Side-chain choices for a minibinder against a DUF6455 protein

The target is a DUF6455 domain-containing protein from Rhodobacterales, and the sequence shown may be a single domain of it. The binding site is mostly helical, with one stretch of loop, and mixes hydrophobic side chains with charged ones.

Target sequence: MTTSLFETTIGAFEERMALRRKMLNVTGVTLPKRRIPKDVEDKIRDTIINCYECKSGETCASWLATAEDGVPPPAFCPNRDTILRLKADGYTQEPGA

Starting minibinder, 94 residues: SKEEKESIKEIKKILKEAEKKIKKIKKEAEGLSPKKVEEKIEEVKKVIFETIKEILKAVVPMHYWGKISPSEAKEKNVYKWVVTFKMIVKRVLN

Here is the predicted structure of the unmutated complex.
């Protein structure tokens, strides 16, 4: 009984975080392995909460399965504006882009 | 740091309140029909979901600079508390 509860609740957290990481990666958001400003930390917290609360997980997974690197974040994603802002502020993965 | 100590105190309070809610739901489920017990299980799932969200709001990033990104650090810190919560729920539901 307890195993089912954890797979349907805590496993959902892990699943949502995997989708969040893939979305950030595909759309080109990269954070440095050094200190970031407080407002950027708050944006990261918001992306985690938004993905955990998101009701479009199946749509997200399907979209990610065929998305190519560098595509803009999709309209259904609750993190779309945050992703675009992070990229505009220079939180991207290239030296090569 | 002072911020980290306040975060820990808040998270412990969140866990204590969640434990109390789950104990109450377990007691309410005693003697109920299988259909009504299923409703109580859904109540517990909701408490777990909301508690994890409260933990997410209360966690401050631990310092992992140079090893992993701040995004990864936040996830790992939250997950450590989620494991602690799992142990509490297991104990309560026995």

The binder meets the target through its second and third helices and the loop between them. Each step tests a variant against the parent sequence, meaning the best design up to that point. All structures and binding outcomes here are computer predictions, and none has been measured.

1. Does glutamate in place of Lys67, together with glycine in place of Lys90, confer improved recognition of the target? Prediction: no, recognition is essentially unaffected. In the loop, either residue at 67 only grazes the target's Lys33. In the third helix, Gly90 gives up the lysine's contact with target Phe6 and just brushes Thr2, while the binder's Lys86 leaves target Ile10. These contacts seem dispensable, and the parent sequence stays.

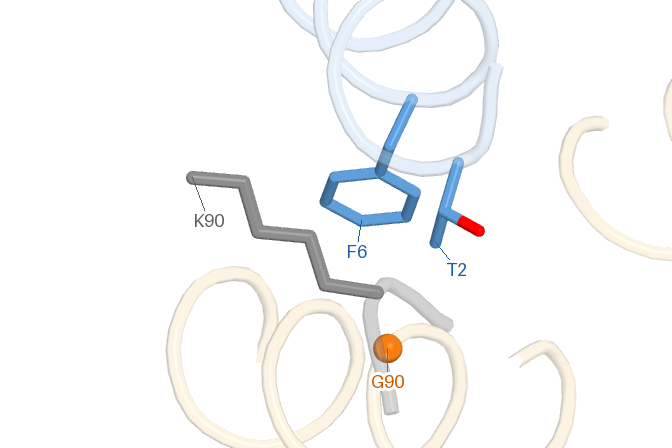
Glycine in place of Lys90 near target Thr2 and Phe6, with the old side chain gray, the new residue orange and the target's residues blue. In every panel, a dashed line is a polar contact in that particular model; the text counts only contacts that most of the models share.

2. Does it help or harm binding to put arginine in place of Lys45 and glutamine in place of Lys53? Prediction: neither, really. In the second helix, Lys45 rests on the target's Leu5 and Thr9, while Lys53 lies against its Tyr52 and forms a salt bridge with its Glu53. The variant docks differently, with Arg45 skimming target Met1 and Leu5 and Gln53 skimming Tyr52, so the separate effects are hard to read.

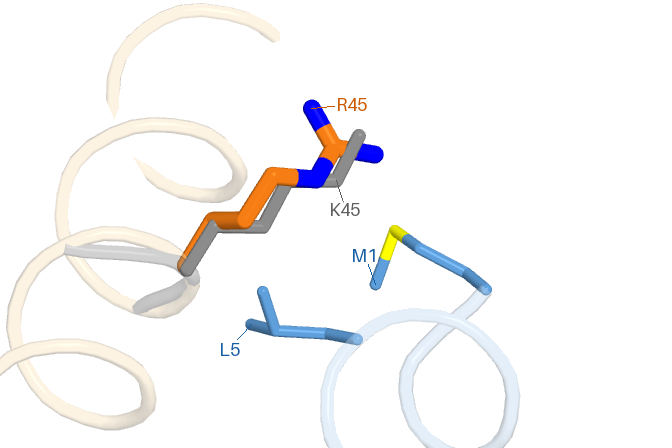
Arginine in place of Lys45 near target Met1 and Leu5, with the old binder laid onto the new pose.

3. Is the variant with threonine in place of Lys45 and glutamine in place of Trp65 affinity-enhancing, affinity-reducing or neutral? Prediction: neutral. The short threonine hardly reaches target Leu5 and Thr9. In the loop, Trp65 leans on target Arg35, whereas glutamine finds no lasting partner. The binder's Lys53 also slips off target Tyr52, yet the interface appears to tolerate all these losses.

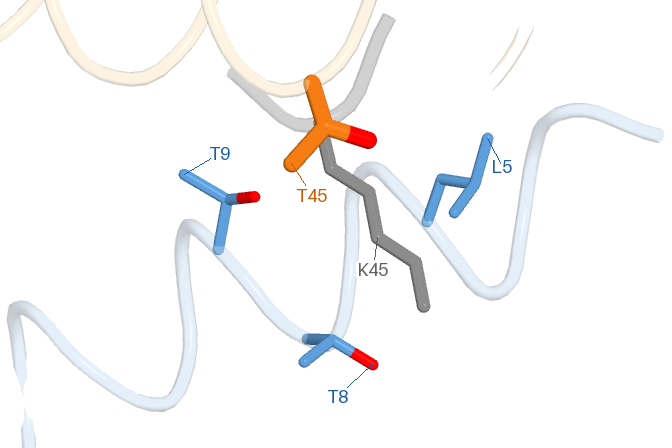
Threonine in place of Lys45 beside target Leu5, Thr8 and Thr9.

4. Does aspartate in place of Lys53 improve recognition? Prediction: no, recognition worsens greatly. The lysine touches target Tyr52 and pairs with target Glu53, and with aspartate no reliable binding arrangement emerges. Since glutamine is tolerated in step 2, losing the salt bridge is probably not the whole explanation. Repulsion between aspartate and the target's glutamate is a likelier cause.

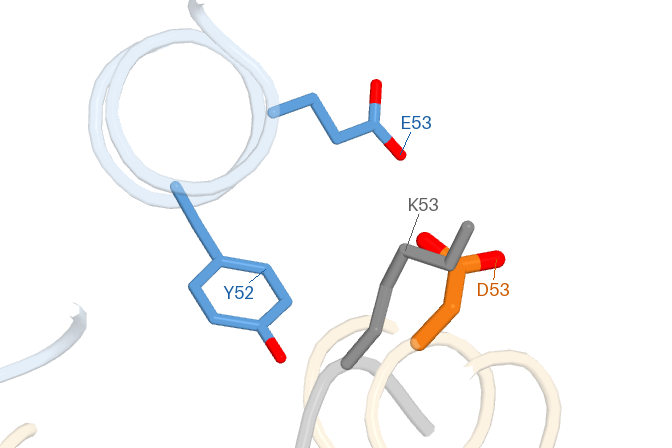
Aspartate in place of Lys53, with target Tyr52 and Glu53.

5. Plainly put, does arginine in place of Ile48 help or harm binding? Prediction: it harms, severely. The binder's Ile48, in the second helix, sits against target Thr9, and the arginine variant cannot be placed on the target with confidence. A long, charged side chain presumably lacks room or access to water where a compact hydrophobic one fits.

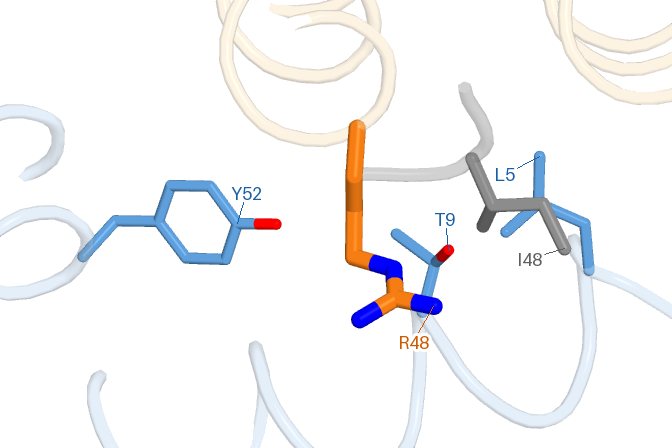
Arginine in place of the binder's Ile48, with target Leu5, Thr9 and Tyr52.

6. How should we classify aspartate in place of Leu56 combined with asparagine in place of Tyr79? Prediction: strongly affinity-reducing. Leu56, in the second helix, nestles among the target's Phe13, Ile48, Ile49 and Tyr52, and Tyr79, in the third, hydrogen-bonds to target Glu14. The variant yields no trustworthy docked structure. Burying a carboxylate in that hydrophobic patch is a plausible cause, although this step cannot separate the two mutations.

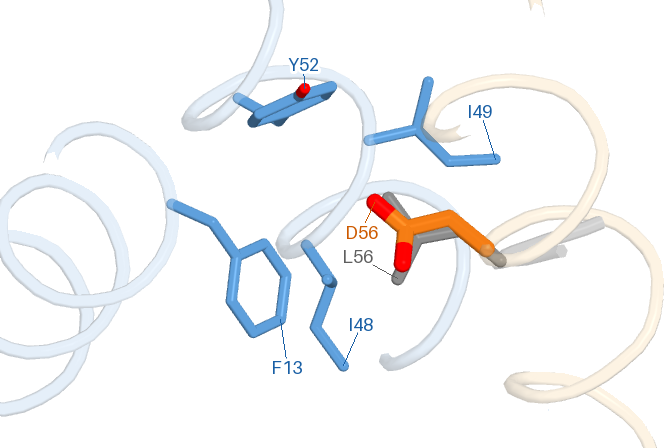
Aspartate in place of Leu56, laid onto the earlier design's pose among target Phe13, Ile48, Ile49 and Tyr52.

7. Is recognition improved by histidine in place of Phe49 and glutamate in place of Ile68? Prediction: no, it stays about the same. Phe49, in the second helix, lies against target Tyr52 and Glu53, while histidine keeps the Tyr52 contact and adds hydrogen bonding to it. Loop position 68 scarcely meets target Lys33 either way, and the binder's Pro70 gains target Leu31. New hydrogen bonds need not pay, perhaps because they replace bonds to water.

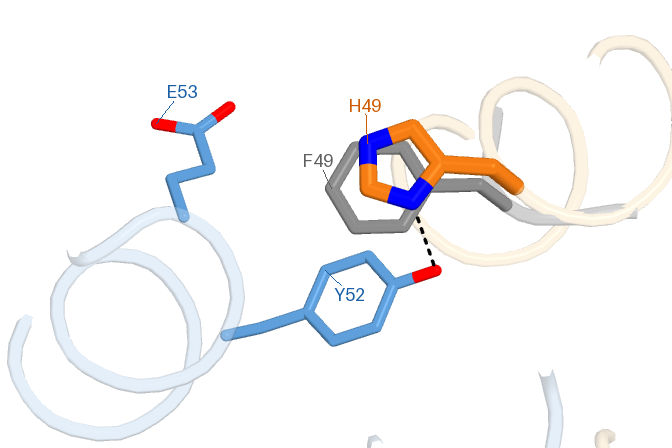
Histidine in place of Phe49 beside target Tyr52 and Glu53.

8. Does leucine in place of Lys74 help or harm binding? Prediction: it helps, by a large margin. From the third helix, the lysine lies against target Arg45 and Ile48, whereas leucine settles against Ile44 and Arg45. The likely benefit is that a nonpolar side chain now faces the target's isoleucines, and a positive charge no longer sits beside its arginine. Leu74 enters the parent sequence.

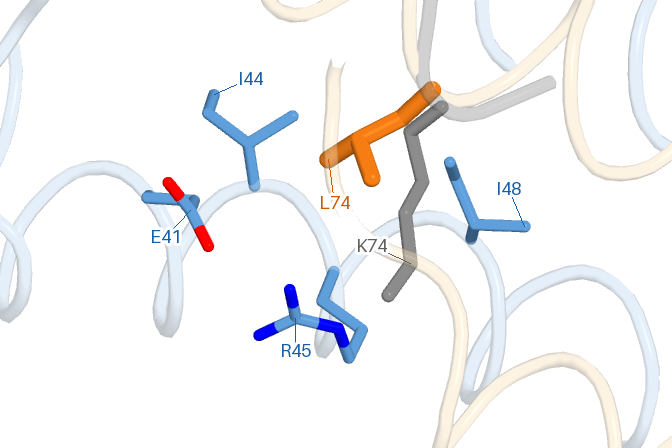
Leucine in place of Lys74 among target Glu41, Ile44, Arg45 and Ile48.

9. Is valine in place of Ile41 affinity-enhancing, affinity-reducing or neutral? Prediction: neutral. In the current parent sequence this second-helix residue touches target Met1, and valine does likewise. At the very end of the target's chain, one carbon fewer seems to matter little, and Ile41 stays.

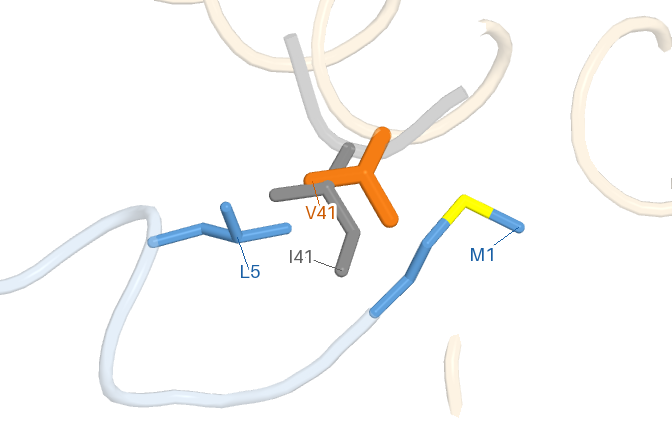
Valine in place of Ile41 near target Met1 and Leu5.

10. Does isoleucine in place of Leu56 confer improved recognition? Prediction: yes, recognition improves. Both residues contact target Ile48, Ile49 and Tyr52 and make a backbone hydrogen bond with Arg45, though isoleucine here loses Phe13. Elsewhere, the binder's Glu3 gains a salt bridge to target Arg35, Lys57 meets target Ile49, and Ser71 adds a backbone hydrogen bond with target Arg20. Branching nearer the backbone may seat the binder better while keeping the position hydrophobic. Ile56 is carried forward.

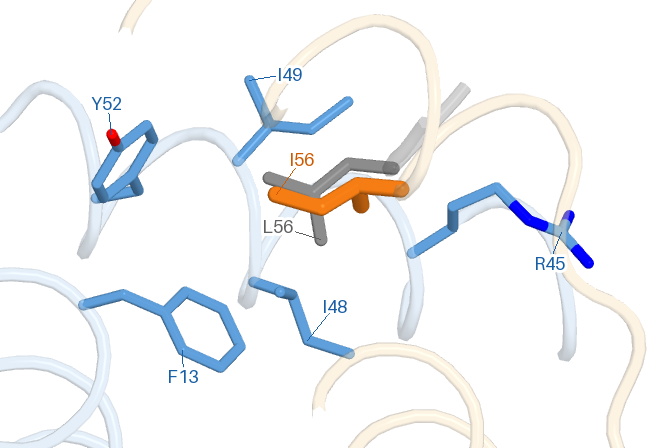
Isoleucine in place of Leu56 among target Phe13, Arg45, Ile48, Ile49 and Tyr52.

11. Is binding helped or harmed by methionine in place of Lys90? Prediction: neither, really. Methionine rests on target Phe6 just as lysine does. Taken with the glycine of step 1, this suggests that the position asks little of its side chain, and Lys90 remains.

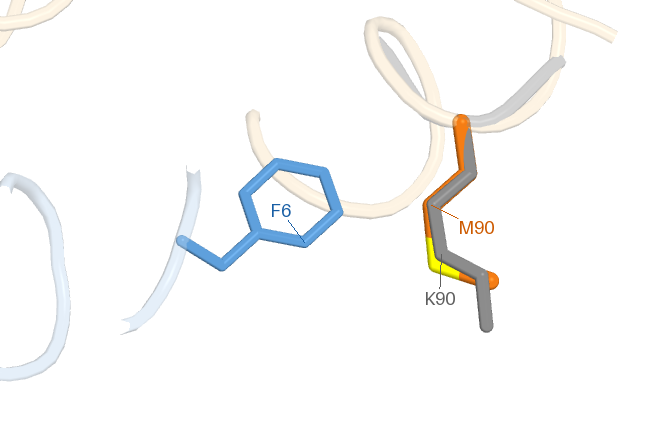
Methionine in place of Lys90 beside target Phe6.

12. Which class fits the variant with methionine in place of Lys57 and alanine in place of Val59? Prediction: affinity-enhancing. In the second helix, Lys57 presses on target Ile49, whereas methionine only brushes Ile49 and Arg45. Loop residue 59 keeps its backbone hydrogen bond with target Arg45. Farther off, the binder's Phe49 gains a backbone hydrogen bond with target Tyr52, Ile52 reaches target Phe13 and Tyr64 reaches target Arg34, while Glu3 loses its salt bridge. The benefit may come from this resettling, and neither mutation can be credited alone. Both join the parent sequence.

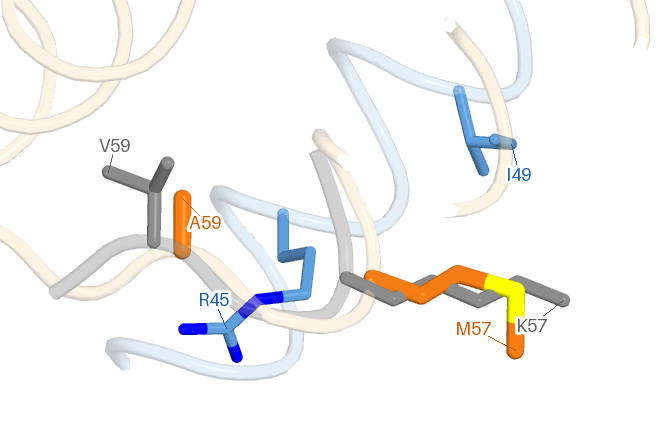
Methionine in place of Lys57 and alanine in place of Val59, near target Arg45 and Ile49.

13. Does recognition improve with glutamate in place of Leu74 and leucine in place of Val82? Prediction: no, it worsens sharply. Leu74 now contacts target Ile44, Arg45 and Ile48, of which glutamate keeps only Ile48. Along the same helix, Leu82 retains target Ile10 and adds Phe13, but the binder's Lys45, Phe49 and Ile52 lose interactions. A charge at a hydrophobic spot is a reasonable suspect, though crowding by Leu82 could contribute.

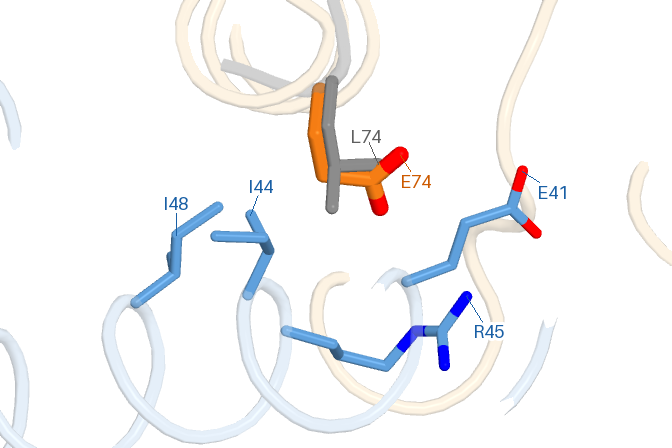
Glutamate in place of Leu74 among target Glu41, Ile44, Arg45 and Ile48.

14. Does arginine in place of Lys45, on its own, help or harm binding? Prediction: neither to any real degree. Arginine preserves the lysine's contacts with target Leu5 and Thr9 and adds a hydrogen bond to Thr8. The two long, positive side chains seem interchangeable here, and the parent sequence keeps lysine.

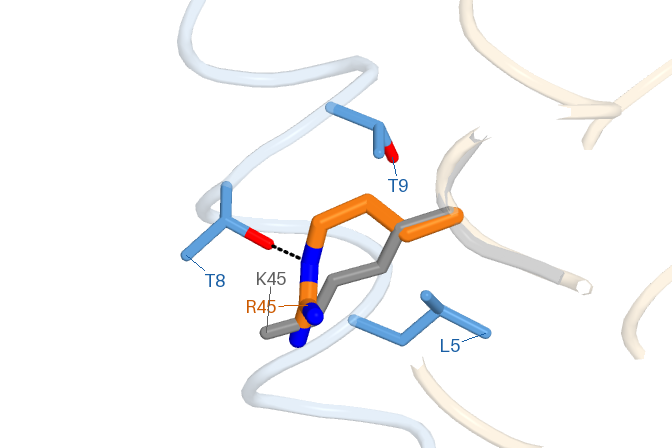
Arginine in place of Lys45 beside target Leu5, Thr8 and Thr9.

15. Would you call arginine in place of Tyr79 affinity-enhancing, affinity-reducing or neutral? Prediction: neutral. Tyrosine lies against target Phe13 and hydrogen-bonds to Glu14. Arginine forms a salt bridge with Glu14, but leaves Phe13 and comes close to the target's positive Arg21. The binder also loses Phe49's backbone bond with target Tyr52 and Ile56's regained contact with target Phe13. Gains and losses may simply cancel.

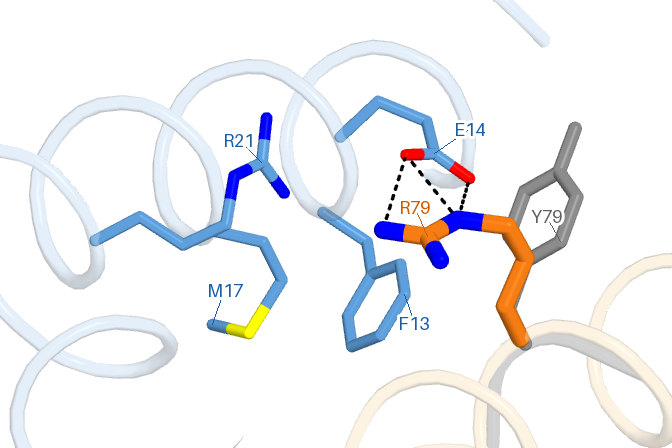
Arginine in place of Tyr79 among target Phe13, Glu14, Met17 and Arg21.

16. Does asparagine in place of Ser71 confer better recognition? Prediction: no, recognition is much as before. Either residue, early in the third helix, hydrogen-bonds to target Arg20 and touches Ile44. Asparagine lacks the backbone bond with Arg20 but reaches target Leu31, as does the binder's Ser69, and Val82 gains target Phe13. Both small polar residues appear adequate, and serine stays.

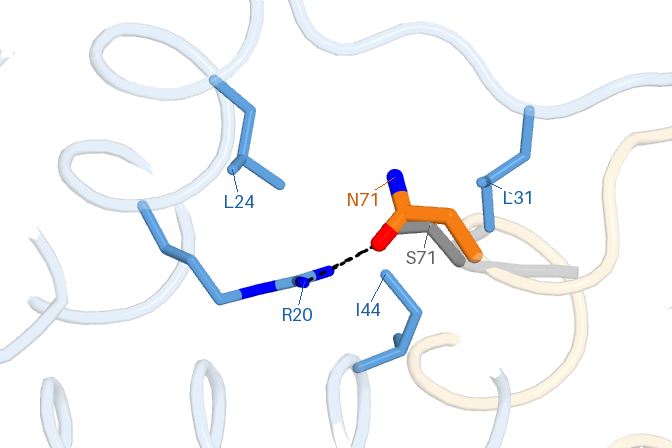
Asparagine in place of Ser71 among target Arg20, Leu24, Leu31 and Ile44.

17. Does tryptophan in place of Leu74 help binding or harm it? Prediction: it harms, greatly. Tryptophan meets the same target residues as leucine, namely Ile44, Arg45 and Ile48, but the binder's Ile56 and Ala59 both lose their backbone hydrogen bonds with Arg45. The bulky ring may push that arginine away from its partners, which suggests that size matters here as well as hydrophobicity.

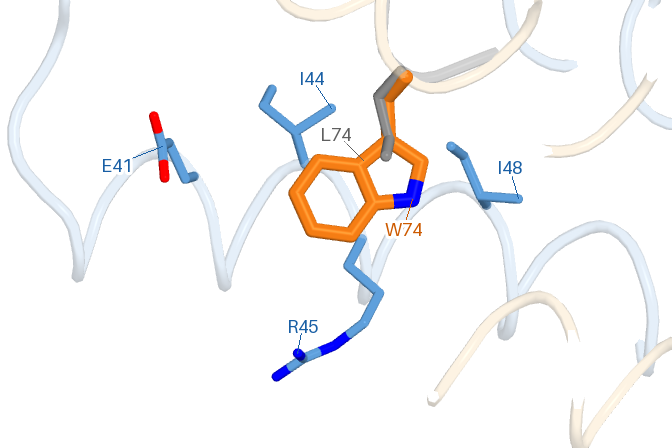
Tryptophan in place of Leu74 among target Glu41, Ile44, Arg45 and Ile48.

18. Into which class does tyrosine in place of Val78 fall? Prediction: strongly affinity-reducing. From the third helix, valine touches target Phe13, and tyrosine extends to target Ile48 as well. Meanwhile the binder's Ile56, Tyr64 and Pro70 part from target Tyr52, Arg34 and Leu31, respectively. The larger side chain probably acts as a wedge between the two surfaces.

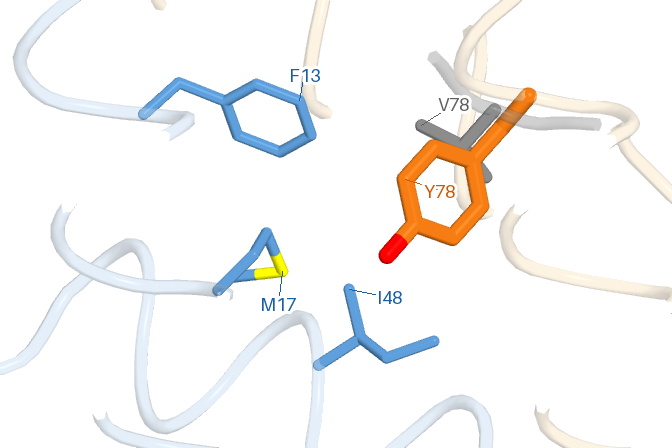
Tyrosine in place of Val78 among target Phe13, Met17 and Ile48.

19. Does arginine in place of Lys45, paired with isoleucine in place of Leu74, improve recognition? Prediction: no, recognition worsens. The new arginine keeps target Leu5 but not Thr9, and Ile74 keeps target Ile44 and Ile48 but not the target's Arg45. That target arginine also loses its backbone bond with Ile56, and the binder's Ile48 and Ile52 lose packing, although Ile41 gains target Leu5. Because the mutation at 45 is neutral alone in step 14, the shape of Ile74 is the likelier cause.

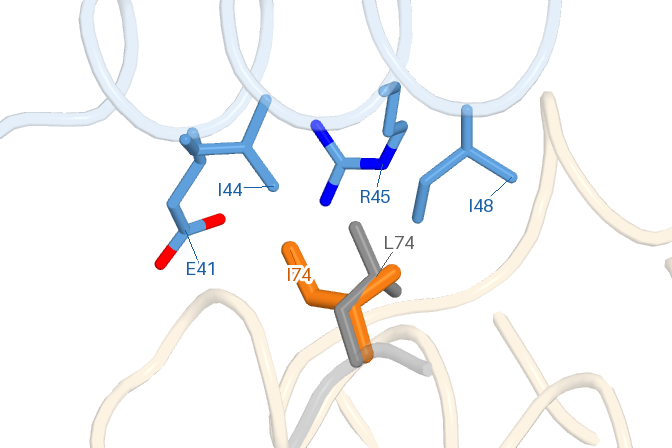
Isoleucine in place of Leu74 among target Glu41, Ile44, Arg45 and Ile48.

The best design of the series is the parent sequence from step 12, with leucine in place of Lys74, isoleucine in place of Leu56, methionine in place of Lys57 and alanine in place of Val59. It is predicted to bind far better than the starting design, and its interface is modelled with confidence.

Final sequence: SKEEKESIKEIKKILKEAEKKIKKIKKEAEGLSPKKVEEKIEEVKKVIFETIKEIIMAAVPMHYWGKISPSEALEKNVYKWVVTFKMIVKRVLN

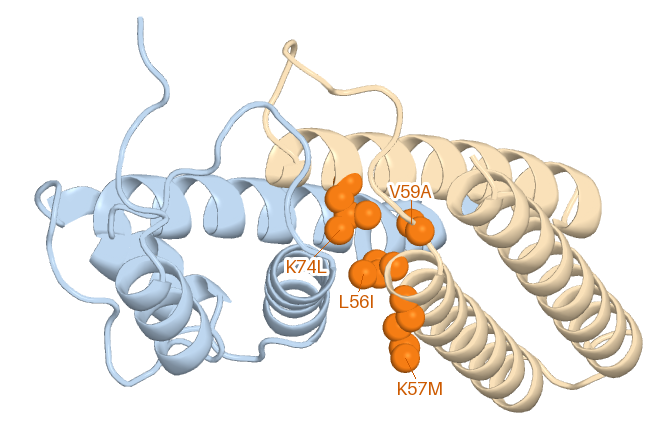
The whole final complex, with the target pale blue, the binder pale orange and the side chains that differ from the start as orange spheres.

What, then, does this target want from a binder? The predictions favor a hydrophobic center of carefully sized side chains: leucine at 74 against target Ile44, Arg45 and Ile48, isoleucine at 56 against target Phe13, Ile48, Ile49 and Tyr52, valine at 78 on target Phe13, and isoleucine at 48 on target Leu5 and Thr9. They also favor Met57 and Ala59, tested only as a pair.

Around that center, the favored model has backbone hydrogen bonds from binder positions 56 and 59 to target Arg45. The binder's Lys53 pairs with target Glu53, while positions 71 and 79 offer polar groups to target Arg20 and Glu14. Its Glu75 bridges to target Arg20 and Arg21, though no step tests it. Binder positions 41, 45, 49, 65, 67, 68 and 90 accept the substitutions tried with little predicted change.

The predictions argue against arginine at 48, aspartate at 53 and large aromatic rings at 74 or 78. From paired mutations, and so less certainly, they also disfavor acidic residues at 56 or 74, and isoleucine at 74.